Engineer: The target is a fimbrial protein from Morganellaceae: MRLTFTGTADSTDITSLYKNNGTATNIAIQLQSGDGATPLGNSKVLTIPTNGQPLVSIPLRTRAFSSLGNGTSGTLSANITATITYL

The starting antibody Fv, numbered sequentially along each chain, is: VH: QVQLVQSGPEVKKPGASVKVSCKASGYTFTDHVLSWVRQAPGQGLEWLGWIDPEYGVTNYAQKFQGRVTMTTDTSTSTASMELRSLRSDDTAVYYCARVAYSDDDDDSLNFSRGLAPWGQGTLVTVSS VL: DIQMTQSPVSLSASVGDRVTITCRASQSDTDYVNWYQQKPGRAPKLLIYYTSNLATGGPSRFSGRGSETEFSLTISSLQPEDFATYYCQQLNAGWYTFGQGTKLEIK

Modelled complex:
Amino acid sequence: MRLTFTGTADSTDITSLYKNNGTATNIAIQLQSGDGATPLGNSKVLTIPTNGQPLVSIPLRTRAFSSLGNGTSGTLSANITATITYL
Amino acid sequence: QVQLVQSGPEVKKPGASVKVSCKASGYTFTDHVLSWVRQAPGQGLEWLGWIDPEYGVTNYAQKFQGRVTMTTDTSTSTASMELRSLRSDDTAVYYCARVAYSDDDDDSLNFSRGLAPWGQGTLVTVSS
Amino acid sequence: DIQMTQSPVSLSASVGDRVTITCRASQSDTDYVNWYQQKPGRAPKLLIYYTSNLATGGPSRFSGRGSETEFSLTISSLQPEDFATYYCQQLNAGWYTFGQGTKLEIK
């Protein structure tokens, strides 16, 4: 199984960060693998082992990140699409 | 100093279950995922899964799905791995290992620094 | 379904030799690898992280490089204490895979 992640990248790191559409400034949103070890930025492709299972759970986590510093308080929002391709 | 100290060796019969514990110290237990890895005698390293102690989220290797359960007790900073329906080829040294992270450095956006440290290992012998 | 294939499976070398161990990933979505050293009867020890970064306290004679599917570990001047088995490892979105190991014997 293959996953492709897409969304609006943040200009401070187009490979790892998504743009915040909320009210907080100088803050971007990072999607990560569930172990926190791998950033899942725009256009990231993953091959997920399924071993023929009908249900596969894919743990994920998120965090806020400020590449330039001076992030403000406010809301955080980003839309990230995970596109699934079998075989 | 970050340490992972594991429970002592186990001898089990086929069909039984084993529970290996791993007590963490020297860091905030809920800040790091813990991974379990085994090594059969004379063989390489085989990953079983990981657990996030903060939320109890787990991910198991497909080979062990349905046979393994990983848990944590945050009040004692202890992780546990239970392997059920044991077979003789489950004889191995079982390790817990902490996922280390790149923290607040300028060019690190949450990259793993690998598995460090490792527990001392727990020999599990499955024999009839 | 990422597989990590190490080469060679074993080798013998003399003190002072330059040794290179390779690790090939079956998929190009492996961005980096970690390397571990394991001495007999001991737990593995992190040696190189993120392909090329030496773990704290590691000897400077160890270096790593590579990208996509091809990665290597180099020992610039082999020492007697480098007798060990070496493993590469990848983390594919929270599914971990180790290479089969390379046993290094010192003559």

Analyst: Every structure and outcome here comes from computation, not from an experiment.

Engineer: The first design has VH Tyr101Thr, VH Phe111Tyr and VL Asp29Tyr. The original tyrosine and aspartate hydrogen-bond to the target backbone at Asp35 and Thr47 respectively, and the phenylalanine rests on target Pro39. Is this a favourable change?

Analyst: No, it is predicted to be very unfavourable, with no reliable binding pose. Losing both backbone bonds may contribute.

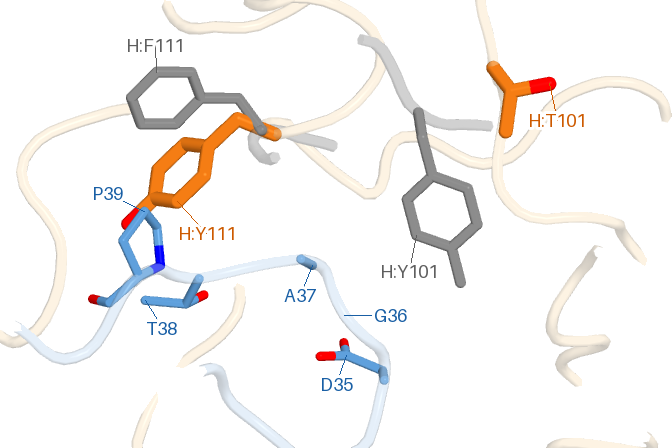
VH Phe111Tyr and Tyr101Thr overlaid on the parent's pose near target Asp35 and Pro39, with old side chains gray, new ones orange and target residues blue. Here and below, any dashes link polar atoms that lie close in one sampled model; the text follows the consensus of the predictions, so the two can differ.

Engineer: Next are VH Val33Pro, Asp52Ile and Asn110Tyr. The valine touches target Asp35, the aspartate salt-bridges target Arg61, and the asparagine grazes target Gln30 and Arg63. True or false: these favour binding.

Analyst: False; predicted binding is far worse, and the placement is uncertain. Isoleucine cannot keep the salt bridge, and proline may distort its loop.

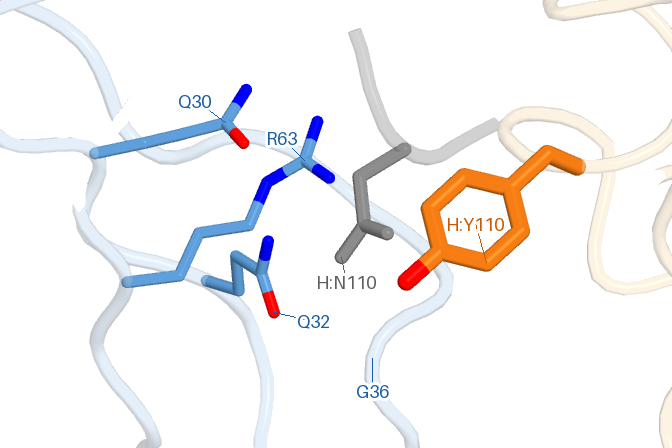
VH Asn110Tyr overlaid near target Gln30, Gln32 and Arg63.

Engineer: VH Trp50Phe, VL Asp29Tyr and VL Asp31Trp replace, respectively, packing against target Gly34, Asp35 and Pro59, the bond to target Thr47, and a salt bridge with target Lys44. Does this design hold on as well?

Analyst: No, it is expected to hold far less well, and no dependable complex emerges. Aromatics probably substitute poorly for the aspartates' polar contacts.

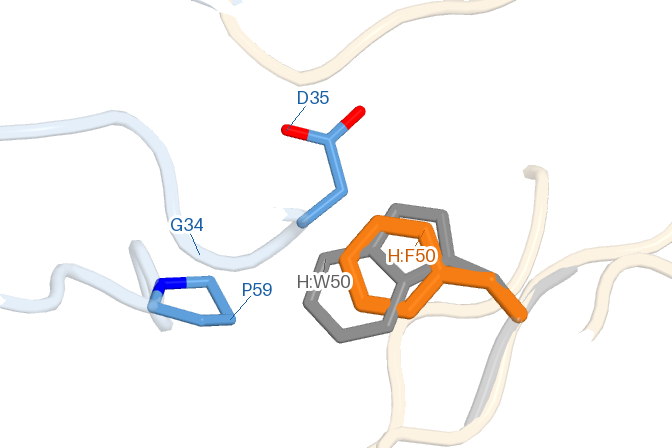
VH Trp50Phe overlaid near target Gly34, Asp35 and Pro59.

Engineer: Are VH Trp50Thr, VH Phe111Leu, VL Asp29Pro and VL Tyr96Phe favourable? The parent's tryptophan and phenylalanine meet target Pro59 and Pro39, while its aspartate and tyrosine hydrogen-bond to target Thr47 and Asp35.

Analyst: No, strongly unfavourable as modelled, without a trustworthy pose. Target Asp35 plausibly suffers from losing both the tryptophan's cover and the tyrosine's hydroxyl.

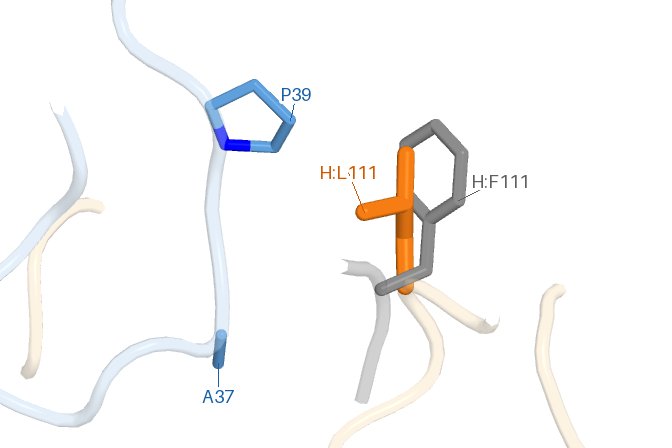
VH Phe111Leu overlaid near target Ala37 and Pro39.

Engineer: Take VH Val33Thr, VH Asn110Tyr, VL Thr30Gly and VL Trp95Leu. The valine meets target Asp35, the asparagine and threonine make little contact, and the tryptophan lies against target Ile48, Pro49 and Ile58. True or false: binding benefits.

Analyst: False; computed binding falls sharply, leaving no clear pose. Leucine may be too small for that hydrophobic patch.

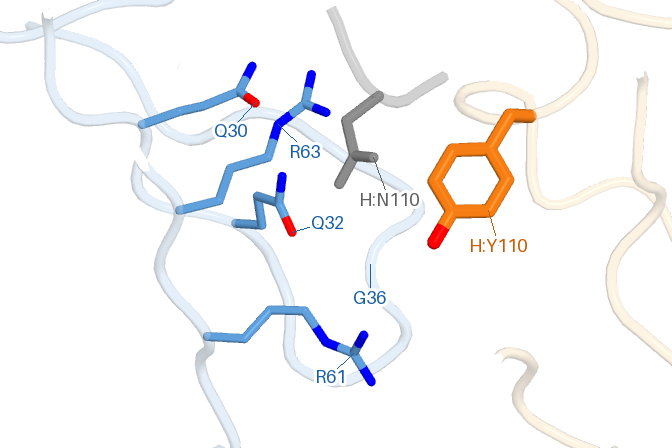
VH Asn110Tyr overlaid near target Gln32, Arg61 and Arg63.

Engineer: VH Tyr101Arg, VH Phe111Tyr and VL Asp29Ser alter the contacts with target Asp35, Pro39 and Thr47. Is the grip as good as before?

Analyst: No, the predicted grip is weaker. The serine has no steady partner and the new tyrosine only brushes the target, although VH Ser102 gains bonds to target Gln32 and Gly36. The arginine sits near target Arg61, suggesting repulsion.

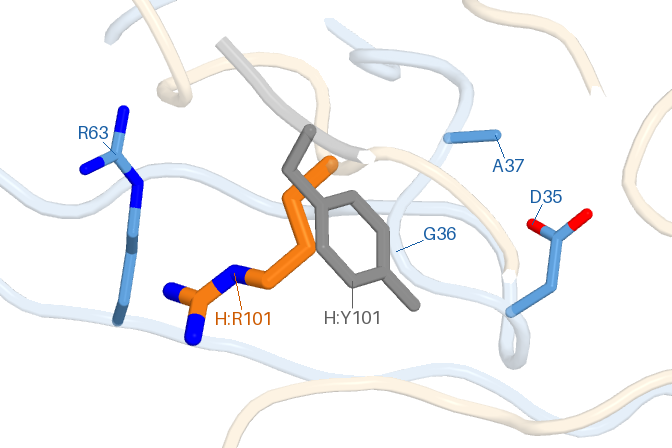
VH Tyr101Arg near target Asp35, Gly36 and Arg63.

Engineer: With VH Val99Lys, VL Ala93Glu and VL Trp95Leu, the old valine grazes target Asp35, the alanine touches target Leu46, and the tryptophan covers the patch around target Ile48. Is that combination favourable?

Analyst: No, the prediction is much worse, with no convincing pose. Adding charge and removing bulk beside a hydrophobic surface could both hurt.

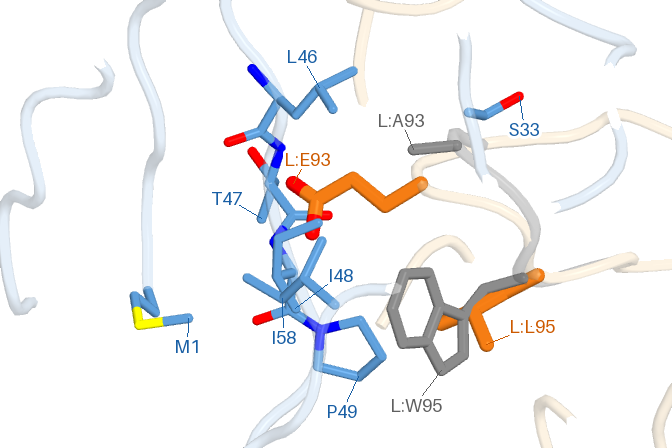
VL Trp95Leu and Ala93Glu overlaid near target Leu46, Ile48 and Ile58.

Engineer: Now VH Phe111Gln, VL Leu91Met and VL Ala93Ile. The phenylalanine meets target Pro39, the leucine skims target Asp35, Ala37 and Thr38, and the alanine touches target Leu46. True or false: these favour binding.

Analyst: True, as predicted, and this becomes the parent. The isoleucine reaches target Phe5, Leu40, Leu46, Ile48, Ile58 and Leu60. The glutamine meets target Ala37 and Arg63, the methionine meets target Ala37, and VH Gln62 gains bonds to target Pro49 and Asn51. Fuller hydrophobic packing may help, but no mutation is isolated.

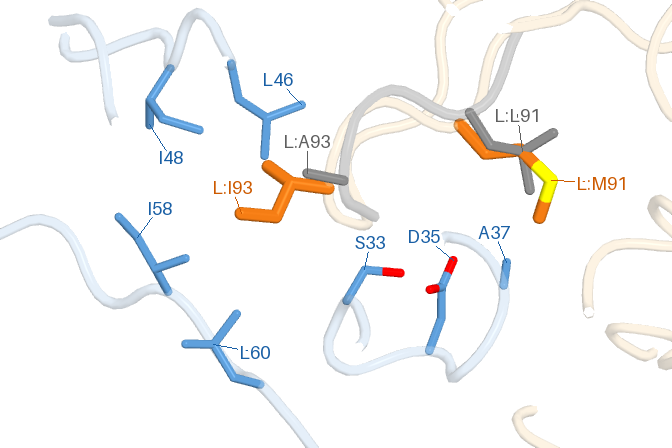
VL Ala93Ile and Leu91Met near target Ala37, Leu46 and Ile58.

Engineer: VH Asp52Ser, VL Gln27Tyr and VL Ile93Glu change the salt bridge to target Arg61, a contact with target Thr47, and that hydrophobic packing. Does the design hold on as well?

Analyst: No, its modelled hold is far poorer and its position unresolved. Breaking the bridge and putting a carboxylate among hydrophobic residues are both plausible costs.

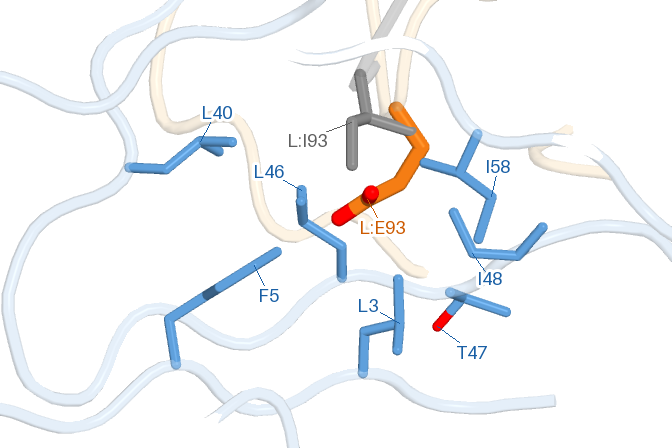
VL Ile93Glu overlaid near target Phe5, Leu40 and Leu46.

Engineer: Are VH Tyr101Phe, VH Ser108Ile, VL Tyr32Met and VL Tyr96Gly favourable? VH Tyr101 and VL Tyr96 hydrogen-bond to target Asp35, VL Tyr32 to target Thr38, and the serine's backbone to target Arg63.

Analyst: No, they are computed to be highly unfavourable, with no credible pose. Removing the tyrosine hydroxyls probably loosens this target loop.

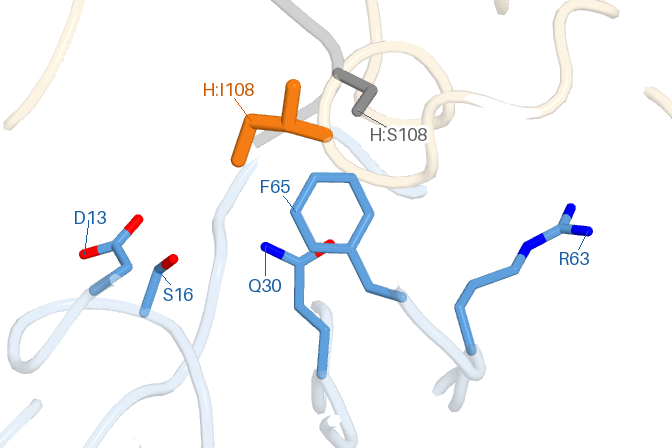
VH Ser108Ile near target Gln30, Arg63 and Phe65.

Engineer: Consider VH Val33Thr, VL Asp31Asn and VL Ile93Ala, where the parent contacts target Asp35, target Lys44 and the hydrophobic cluster. True or false: binding improves.

Analyst: False; predicted binding is about the same, so the parent stays. The threonine hydrogen-bonds to target Arg61 and the target Asp35 backbone, and VL Asp29 pairs with target Arg2. The bridge to target Lys44 and the VH Gln62 bonds disappear, and the alanine keeps only target Leu46. Gains may offset losses.

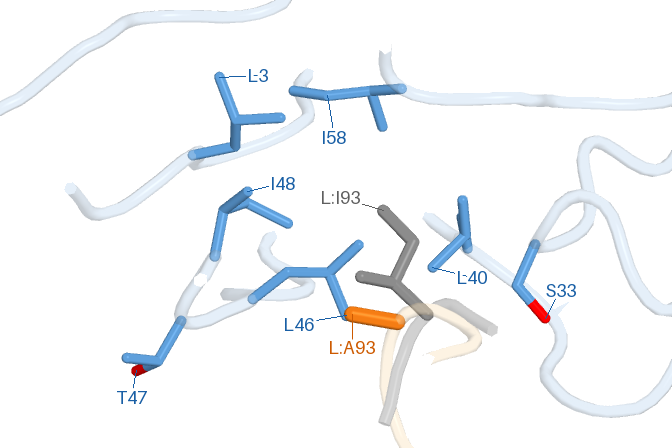
VL Ile93Ala near target Leu40, Leu46 and Ile58.

Engineer: Next come VH Thr58Phe, VH Asp107Gln, VL Gln27Leu and VL Ile93Asn. In the parent, the threonine grazes target Pro59, the aspartate lacks a steady partner, the glutamine meets target Thr47, and the isoleucine fills the cluster. Does it hold on as well?

Analyst: Yes, and it is predicted to hold better, becoming the parent. The asparagine keeps target Leu46 and bonds to the target Thr47 backbone, while VL Asn92 switches from there to target Thr38. The leucine still meets target Thr47, and both VH replacements make only faint contact. The rearranged bonds may compensate for lost packing, though the contacts don't fully explain the gain.

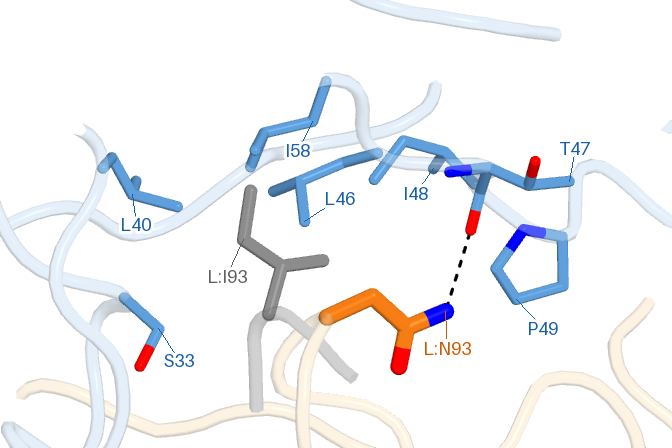
VL Ile93Asn near target Leu46, Thr47 and Ile48.

Engineer: Are VH Asn59Asp, Ser108Asp and Leu109Val favourable? The asparagine touches target Pro59, the serine's backbone bonds to target Arg63, and the leucine nestles against target Asp13, Leu17 and Phe65.

Analyst: No, predicted binding drops steeply, with no settled pose. Valine may not reach as far, and added negative charge may repel target Asp13.

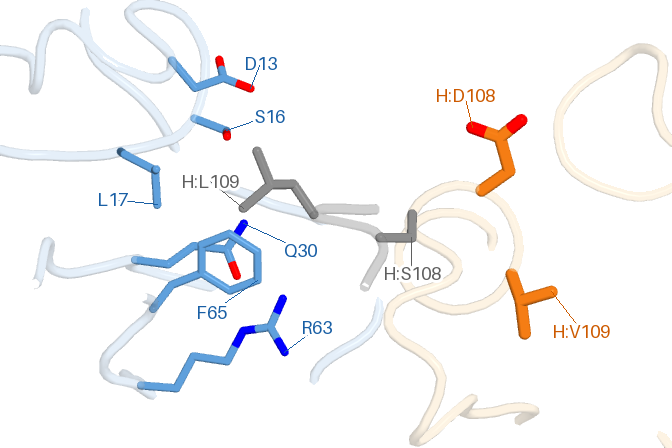
VH Leu109Val and Ser108Asp overlaid near target Asp13, Leu17 and Phe65.

Engineer: VH Tyr101Gln, VH Ser112Tyr and VL Asp29Ile replace residues hydrogen-bonded to target Asp35, Ala37 and Thr47. True or false: these favour binding.

Analyst: False; they strongly disfavour modelled binding. The glutamine and isoleucine lose steady contact, and the new tyrosine lies on target Gly36 and Ala37 without the backbone bond. VL links to target Lys44 and Thr38 also go, perhaps because the added bulk shifts the interface.

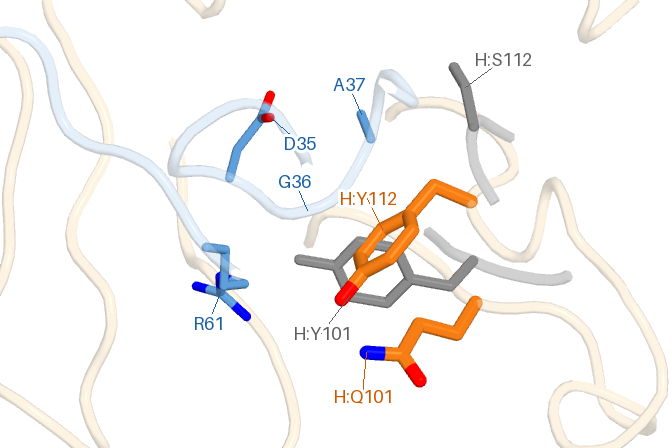
VH Ser112Tyr and Tyr101Gln near target Asp35, Gly36 and Ala37.

Engineer: VH Trp50Thr, VH Leu109Glu and VL Trp95Asn change the packing around target Pro59, Phe65 and Ile48, respectively. Is the hold maintained?

Analyst: No, it is expected to be far weaker, and no pose is reliable. These polar replacements probably leave hydrophobic surfaces uncovered.

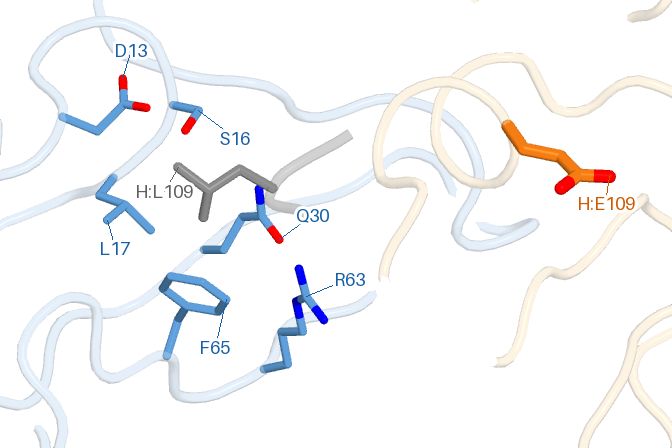
VH Leu109Glu overlaid near target Asp13, Leu17 and Phe65.

Engineer: Are VH Leu109Lys, VH Ser112Glu, VL Asn92Thr and VL Tyr96Ser favourable? The leucine sits by target Leu17 and Phe65, and the others hydrogen-bond to target Ala37, Thr38 and Asp35.

Analyst: No, very unfavourable in the prediction. The lysine salt-bridges target Asp13 and the threonine keeps the backbone bond, but the glutamate and new serine disengage, and VH Tyr101 loses its bond to target Asp35. Releasing that loop likely outweighs the new bridge.

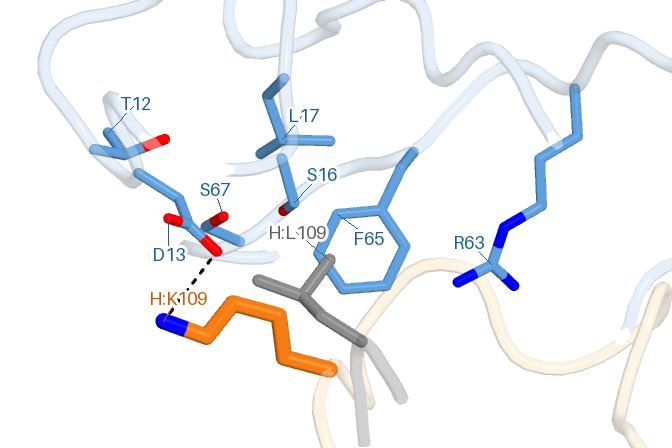
VH Leu109Lys near target Asp13, Leu17 and Phe65.

Engineer: Take VH Tyr101Asp, VH Asp103Glu and VL Asp31Phe. The tyrosine bonds to target Asp35, VH Asp103 has no stable contact, and VL Asp31 pairs with target Lys44. True or false: binding benefits.

Analyst: False; computed binding is worse. All three replacements merely skim the target, though VH Gln111 adds contact with target Thr38 and Pro39. The lost hydrogen bond and salt bridge may be responsible.

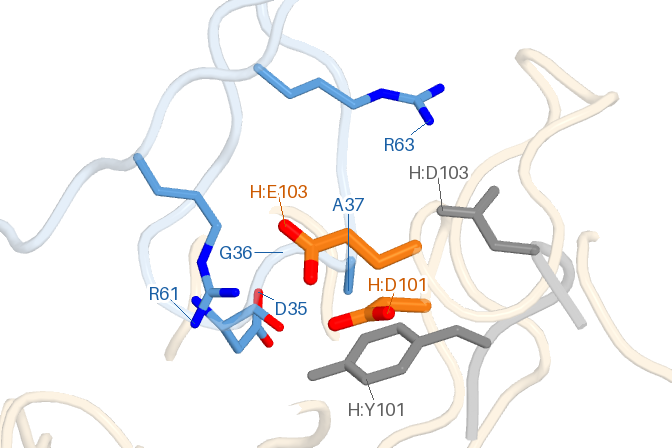
VH Tyr101Asp and Asp103Glu near target Asp35, Arg61 and Arg63.

Engineer: Now VH Asn110Tyr, VH Gln111Phe, VL Met91Leu and VL Asn93Ala. VH Asn110 and VL Met91 graze target Ala37, VH Gln111 bonds to target Gln32, and VL Asn93 to target Thr47. Does it hold on as well?

Analyst: No, it is predicted to hold less well. The tyrosine meets target Arg63, the phenylalanine returns to target Pro39, and the alanine retains target Leu46. VL Asn92 regains target Thr47, but bonds to target Gln32 and Thr38 vanish, which may explain the decline.

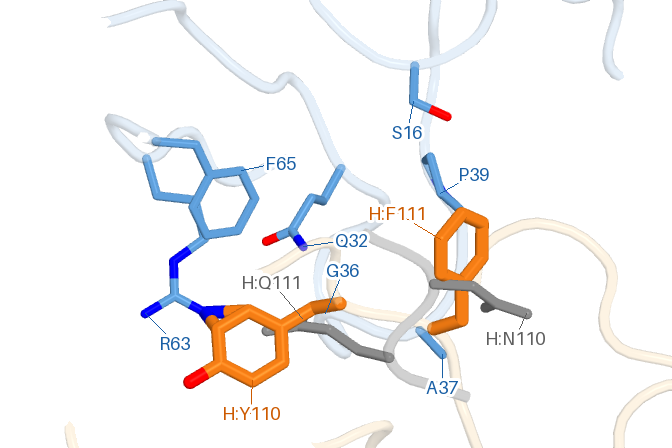
VH Gln111Phe and Asn110Tyr near target Gln32, Pro39 and Arg63.

Engineer: Which design is best overall?

Analyst: The one carrying VH Thr58Phe, Asp107Gln and Phe111Gln with VL Gln27Leu, Leu91Met and Ala93Asn. It is predicted to bind better than the start, with moderate confidence in its interface.

Its sequence is: VH: QVQLVQSGPEVKKPGASVKVSCKASGYTFTDHVLSWVRQAPGQGLEWLGWIDPEYGVFNYAQKFQGRVTMTTDTSTSTASMELRSLRSDDTAVYYCARVAYSDDDDQSLNQSRGLAPWGQGTLVTVSS VL: DIQMTQSPVSLSASVGDRVTITCRASLSDTDYVNWYQQKPGRAPKLLIYYTSNLATGGPSRFSGRGSETEFSLTISSLQPEDFATYYCQQMNNGWYTFGQGTKLEIK

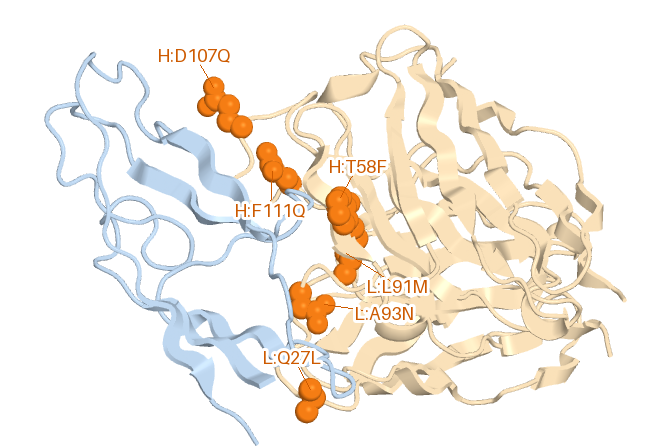
The final complex, with the target pale blue, the binder pale orange and side chains that differ from the start as orange spheres.

Engineer: What does this target want from a binder?

Analyst: The predictions favour surrounding the target loop from Gly34 to Thr38 with aromatics and hydrogen bonds, supplied by VH Trp50, VH Tyr101, VL Tyr32, VL Tyr96 and a small VH Ser112. They favour hydrophobic cover from VL Trp95 over target Ile48 and Ile58, and from VH Leu109 over target Leu17 and Phe65. VH Asp52 and VL Asp29 suit target Arg61 and Thr47, while VL Asp31 suits target Lys44 but appears replaceable by asparagine in one combination.

The improved designs have glutamine at VH 111 and an uncharged residue at VL 93, either isoleucine for packing or asparagine for backbone bonding. The predictions discourage glutamate at VL 93, charge at VH 101 or 109, bulk at VH 112, shrinking the tryptophans and stripping the tyrosine hydroxyls. Because the mutations always come in groups, each single-position preference remains an inference.